The target was ribosomal-protein-alanine N-acetyltransferase.

Target sequence: MIRRCTEEDIPQVAEIENLSFSRPYPAFVFKKYLRARFLVHEEEGKITGYIIGVKMGSKGIIISLAVHPEYRGKGHGKKLIEELVRIMDAGIIELQVRRSNTEALKFYQSVGFERKGILPAYYGDGEDAVVMFMKKG

Starting antibody Fv, with its heavy chain (HC) and light chain (LC) each numbered sequentially: VH: QVQLVESGPGRVKPSQTLSLTCTVSGDSVYRPGVSLNWIRQPAGKELEWIGRIDFLMESSYNPSLKSRVTISVDRSKNEFSLTLNSVTAADTAVYFCGRFSLEQRKFYWGQGTLVTVSS VL: AIQMTQSPSTLSASVGDRVTITCRASQDVDTWLAWYQQKPGKAPKLLIYDASTLESGVPTRFSGSGSGTEFTLTISSLQPDDFASYYCQQDRYTSTFGRGTKVEIK

All structures and binding outcomes here came from computation, and none was measured.

## HC 32 and 104

With P to F at HC position 32 and Q to N at HC 104, binding was predicted to be poorer. The mutant could not be placed reliably. The proline had rested on target I61 and I63, and the glutamine had hydrogen-bonded to the target backbone at A121 and Y122, which shorter asparagine might not reach.

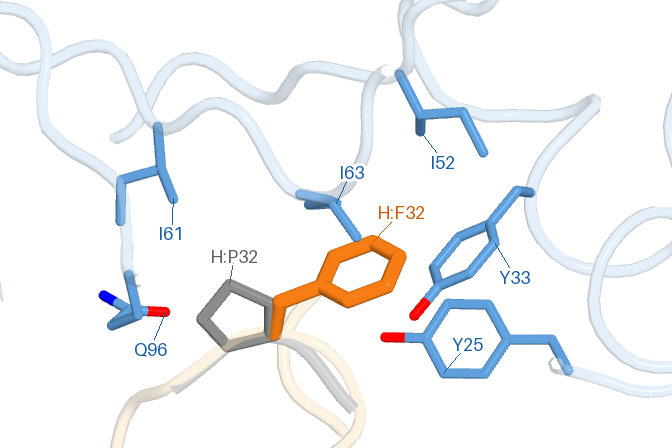
HC P to F at 32, overlaid on the earlier pose near target I61 and I63, with the old side chain gray, the new orange and the target blue. Only one of the repeated predictions is pictured each time, with dashes for its possible hydrogen bonds; a bond that most other predictions lack is treated as absent in the text.

## LC 30 and 93

Following D to G at LC 30 and Y to F at LC 93, the modelled complex was about equally stable. The aspartate had only grazed target P26, and neither aromatic ring made lasting contact, so little was apparently at stake. The starting sequence remained the working design.

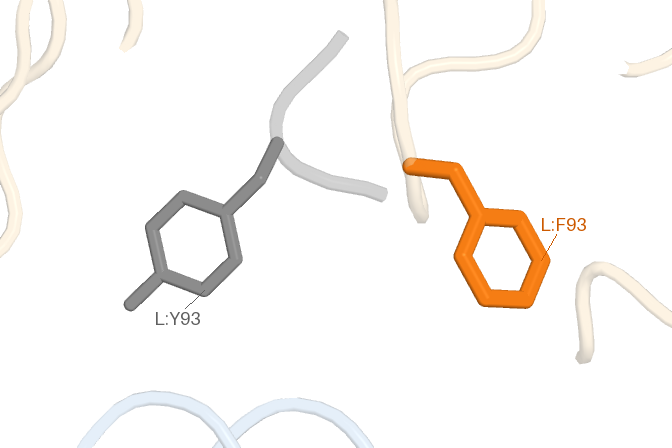
LC Y to F at 93, with the old binder overlaid on the new pose.

## HC 58 and 105

The mutant with E to K at HC 58 and R to Y at HC 105 was predicted to engage the target less strongly than the working design. Its pose was uncertain. Lysine put a positive charge where glutamate had paired with target R35, and the arginine's hydrogen bond to the backbone of target P24 was also at risk.

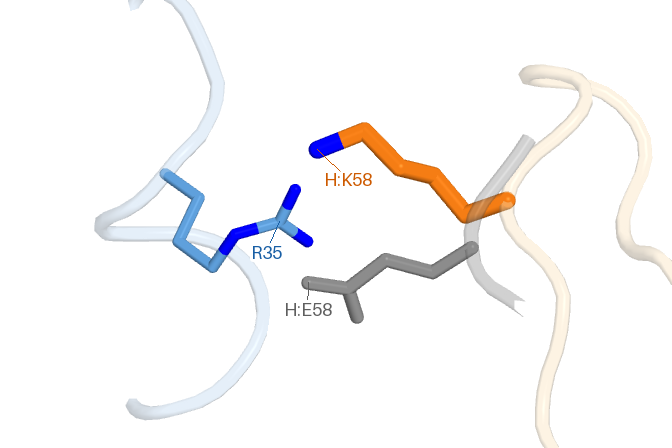
HC E to K at 58, overlaid on the earlier pose beside target R35.

## HC 56 and 58

With L to I at HC 56 and E to D at HC 58, weaker binding was expected. No dependable pose emerged. The leucine had only brushed the target, while aspartate kept the charge but may have been too short for the salt bridge to target R35.

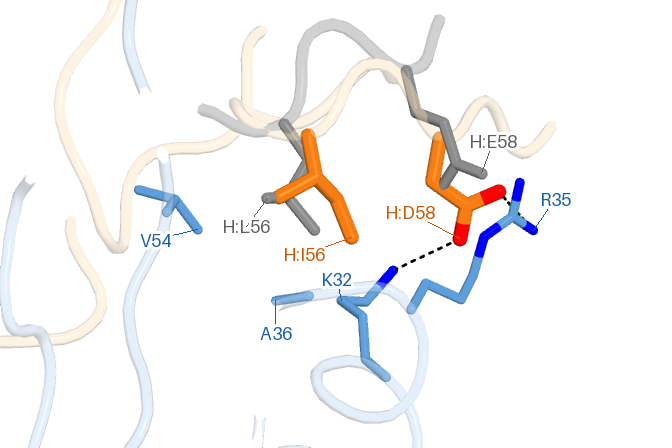
HC L to I at 56 and E to D at 58, near target K32, R35 and V54.

## HC 30 and 102

After Y to F at HC 30 and L to F at HC 102, computed stability was much the same. HC 30 still lay against target M56, and HC 102 against target Y25, V29 and Y33. Both sites seemed to tolerate another hydrophobic side chain, but neither change was kept.

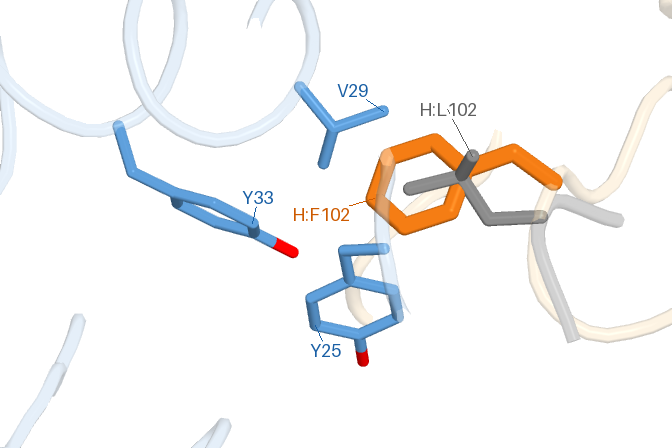
HC L to F at 102, with target Y25, V29 and Y33.

## HC 30 and 105

The mutant carrying Y to N at HC 30 and R to N at HC 105 bound less strongly in the prediction. It had no trustworthy pose. Short asparagines may have reached neither target M56 nor the backbone of target P24.

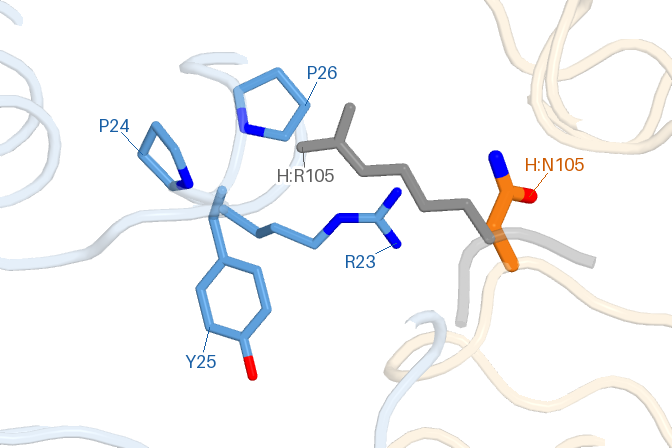
HC R to N at 105, beside target R23 and P24.

## HC 31 and 102

With R to I at HC 31 and L to G at HC 102, predicted binding declined. The placement was unclear, but the arginine had been peripheral, whereas glycine left no side chain to cover target Y25, V29 and Y33. That seemed the likelier cause.

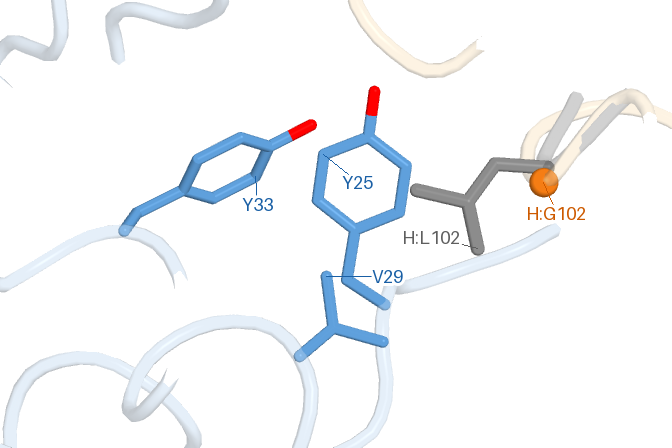
HC L to G at 102, overlaid on the earlier pose near target Y25, V29 and Y33.

## HC 105 and LC 32

Following R to G at HC 105 and W to K at LC 32, the complex was predicted to be less stable. Its geometry was unresolved. Tryptophan had covered target P26, F28 and V29, a nonpolar patch probably ill suited to lysine, though losing the arginine could also have mattered.

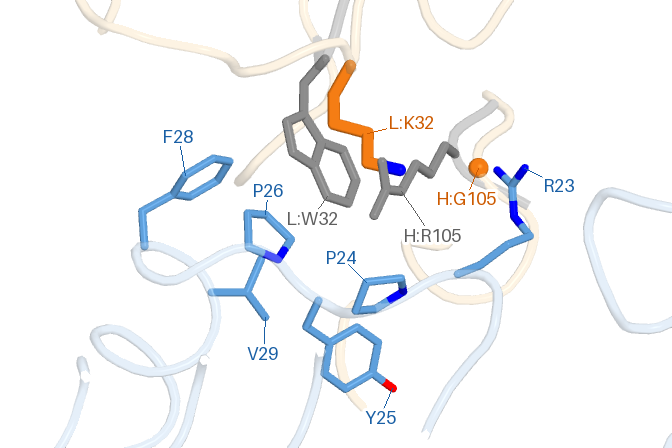
LC W to K at 32 and HC R to G at 105, overlaid on the earlier pose near target R23, P24, P26 and F28.

## HC 56 and 105

The mutant with L to E at HC 56 and R to D at HC 105 engaged the target more weakly in the model. No reliable pose was found. HC R105 had sat near target R23, a like charge, yet reversing it brought no evident benefit in this pairing.

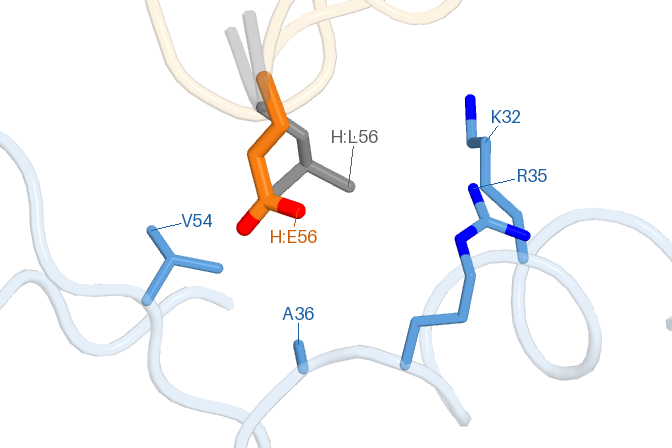
HC L to E at 56, near target K32, R35 and V54.

## HC 33 and 103

With G to K at HC 33 and E to V at HC 103, binding was predicted to improve. Glycine had hardly met the target, but lysine lay against target I63 and hydrogen-bonded to its backbone and to target Y25. Valine gave up glutamate's hydrogen bonds to target Y25 and G124 and settled against target Y122 and Y123. Lysine thus seemed to take over a polar role while valine supplied nonpolar packing. This became the working design.

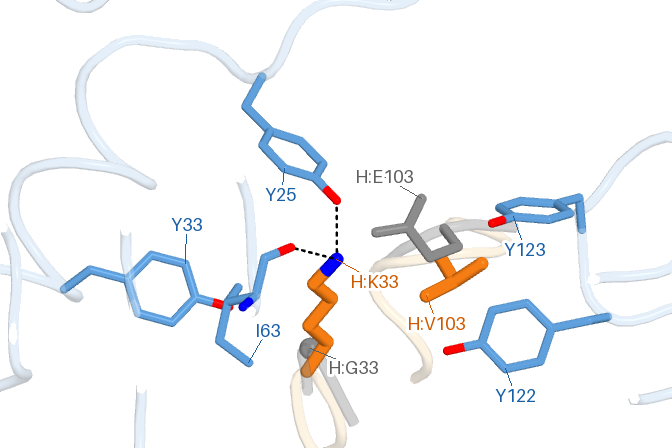
HC G to K at 33 and E to V at 103, with target Y25, I63, Y122 and Y123.

## HC 35 and LC 93

After S to D at HC 35 and Y to P at LC 93, the modelled complex was more stable. Serine had made no lasting contact, whereas aspartate formed a salt bridge with target K32. That plausibly outweighed the loss of the tyrosine's contact with target F28, which it had in the working design. Both changes were carried forward.

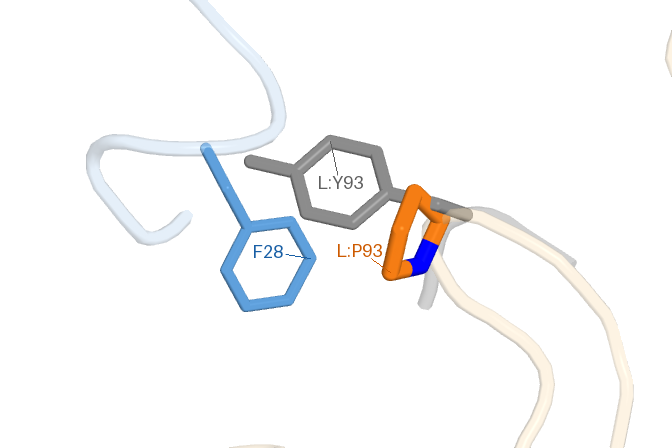
LC Y to P at 93, beside target F28.

## HC 30 and LC 53

The mutant with Y to K at HC 30 and T to Y at LC 53 was predicted to bind about as strongly as the working design. Lysine still lay on target M56, presumably through its long carbon chain. The new tyrosine reached target R23 and D125 without a net gain, and neither change was kept.

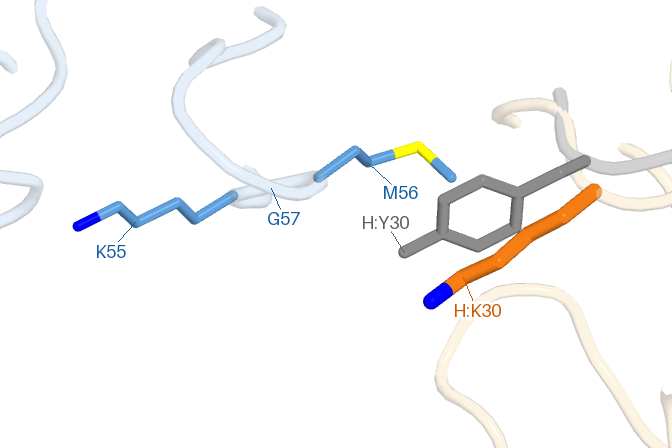
HC Y to K at 30, beside target K55, M56 and G57.

## HC 31 and 35

With R to H at HC 31 and D to G at HC 35, poorer binding was expected. Histidine, like arginine, only skimmed the target. Glycine removed the salt bridge to target K32, the more obvious loss.

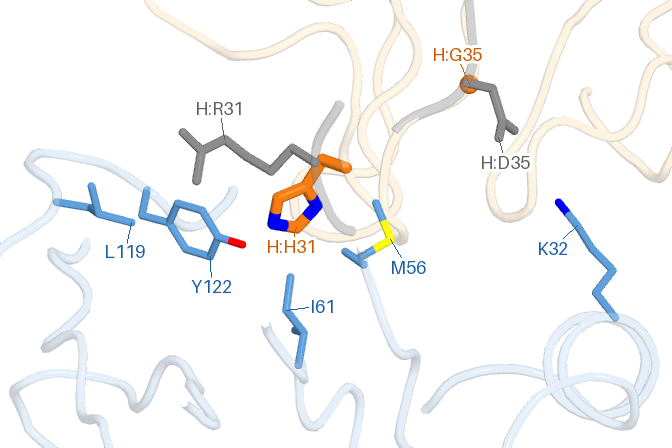
HC R to H at 31 and D to G at 35, with target K32, M56 and L119.

## HC 32 and 103

Following P to Y at HC 32 and V to A at HC 103, computed stability fell. Tyrosine kept the contacts with target M56 and I61 and added a hydrogen bond to target Q96. Alanine lost target Y123 but gained a backbone hydrogen bond to target G124. Reduced packing there, or losing proline's rigidity, may have outweighed the new bonds.

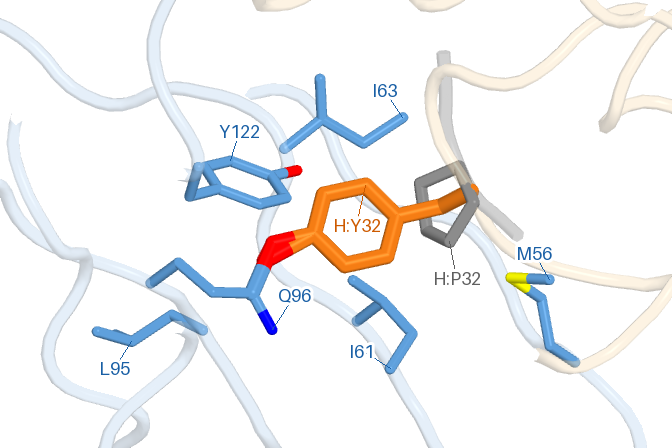
HC P to Y at 32, with target M56, I61 and Q96.

## HC 54 and LC 92

The mutant with D to T at HC 54 and R to Y at LC 92 engaged the target more strongly in the prediction. Tyrosine lay on target V29 where arginine had met target F28, perhaps suiting this nonpolar patch better. Threonine gave up contact with target K32 and a salt bridge to target R35, while HC L102 regained target Y25 and HC R105 gained contact with target R23. Neither change could be credited alone, and the pair joined the working design.

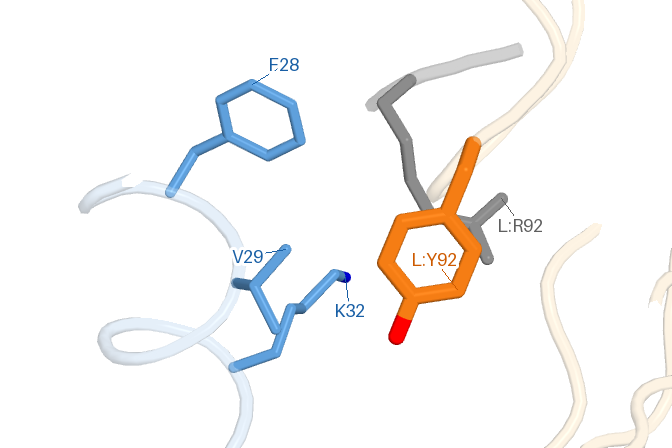
LC R to Y at 92, with target F28, V29 and K32.

## HC 57 and LC 30

With M to G at HC 57 and D to G at LC 30, predicted binding weakened. The methionine had no lasting contact, but the aspartate by now rested on target P26, which glycine only grazed. That might explain why the same LC change had seemed harmless earlier, although glycine could also have loosened the HC loop.

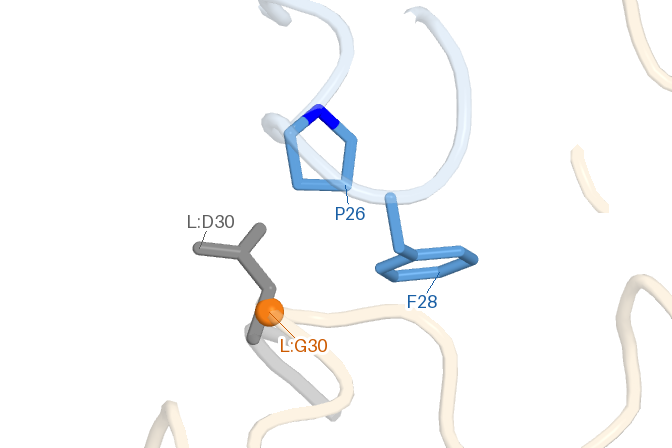
LC D to G at 30, near target P26 and F28.

## LC 30 and 93

After D to K at LC 30 and P to G at LC 93, the modelled complex was far less stable. Lysine lost target P26, and glycine hardly reached target F28, on which the proline had come to rest. HC F55 also lost target M56 and I63, suggesting that the disturbance spread across the interface.

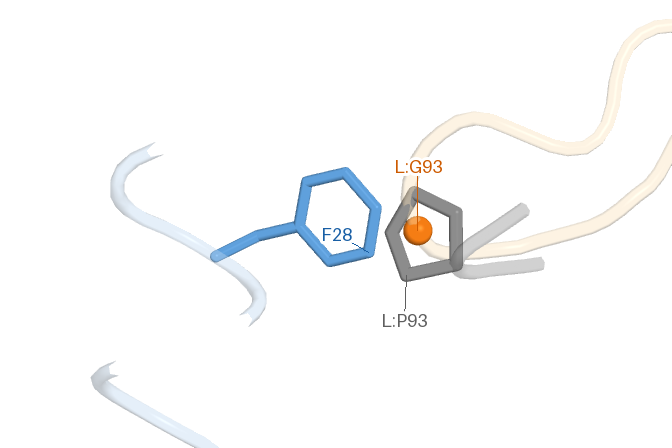
LC P to G at 93 beside target F28, with the old binder overlaid on the new pose.

## What the predictions favored

The best design combined HC K33, D35, T54 and V103 with LC Y92 and P93. It was predicted to bind far better than the start, with a confidently modelled interface.

Final sequence: VH: QVQLVESGPGRVKPSQTLSLTCTVSGDSVYRPKVDLNWIRQPAGKELEWIGRITFLMESSYNPSLKSRVTISVDRSKNEFSLTLNSVTAADTAVYFCGRFSLVQRKFYWGQGTLVTVSS VL: AIQMTQSPSTLSASVGDRVTITCRASQDVDTWLAWYQQKPGKAPKLLIYDASTLESGVPTRFSGSGSGTEFTLTISSLQPDDFASYYCQQDYPTSTFGRGTKVEIK

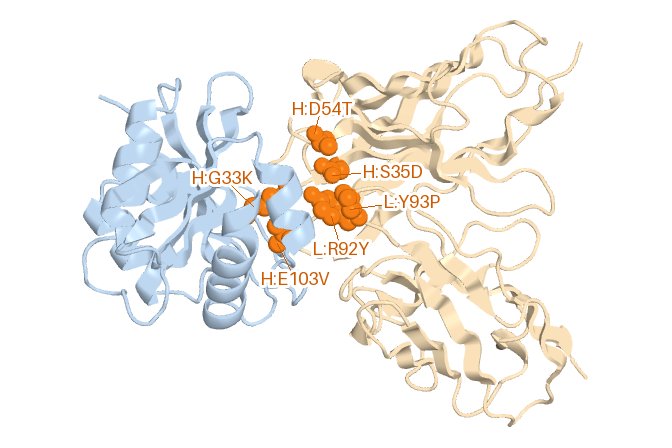
The final complex, with the target pale blue, the binder pale orange and the changed side chains as orange spheres.

Because changes came in pairs, preferences at single positions remained inferences. The predictions favored nonpolar cover for target P26, F28 and V29, supplied by LC W32, Y92 and P93, with LC D30 resting on P26. They also favored HC P32 and F55 over target M56, I61 and I63, a long or aromatic side chain at HC 30, leucine or phenylalanine at HC 102 beside target Y25, and valine at HC 103 against target Y122 and Y123.

Long polar side chains at HC K33, Q104 and R105 reached the target's backbone. Acids at HC E58 and LC D50 paired with target R35 and R23. HC D35 was favored too, although its bridge to target K32 was not among the final model's steady contacts.

The predictions argued against glycine at packing positions, aromatic rings at HC 32, lysine at LC 30 or 32, and replacing HC E58 or R105. Extra contacts alone did not guarantee better predicted binding.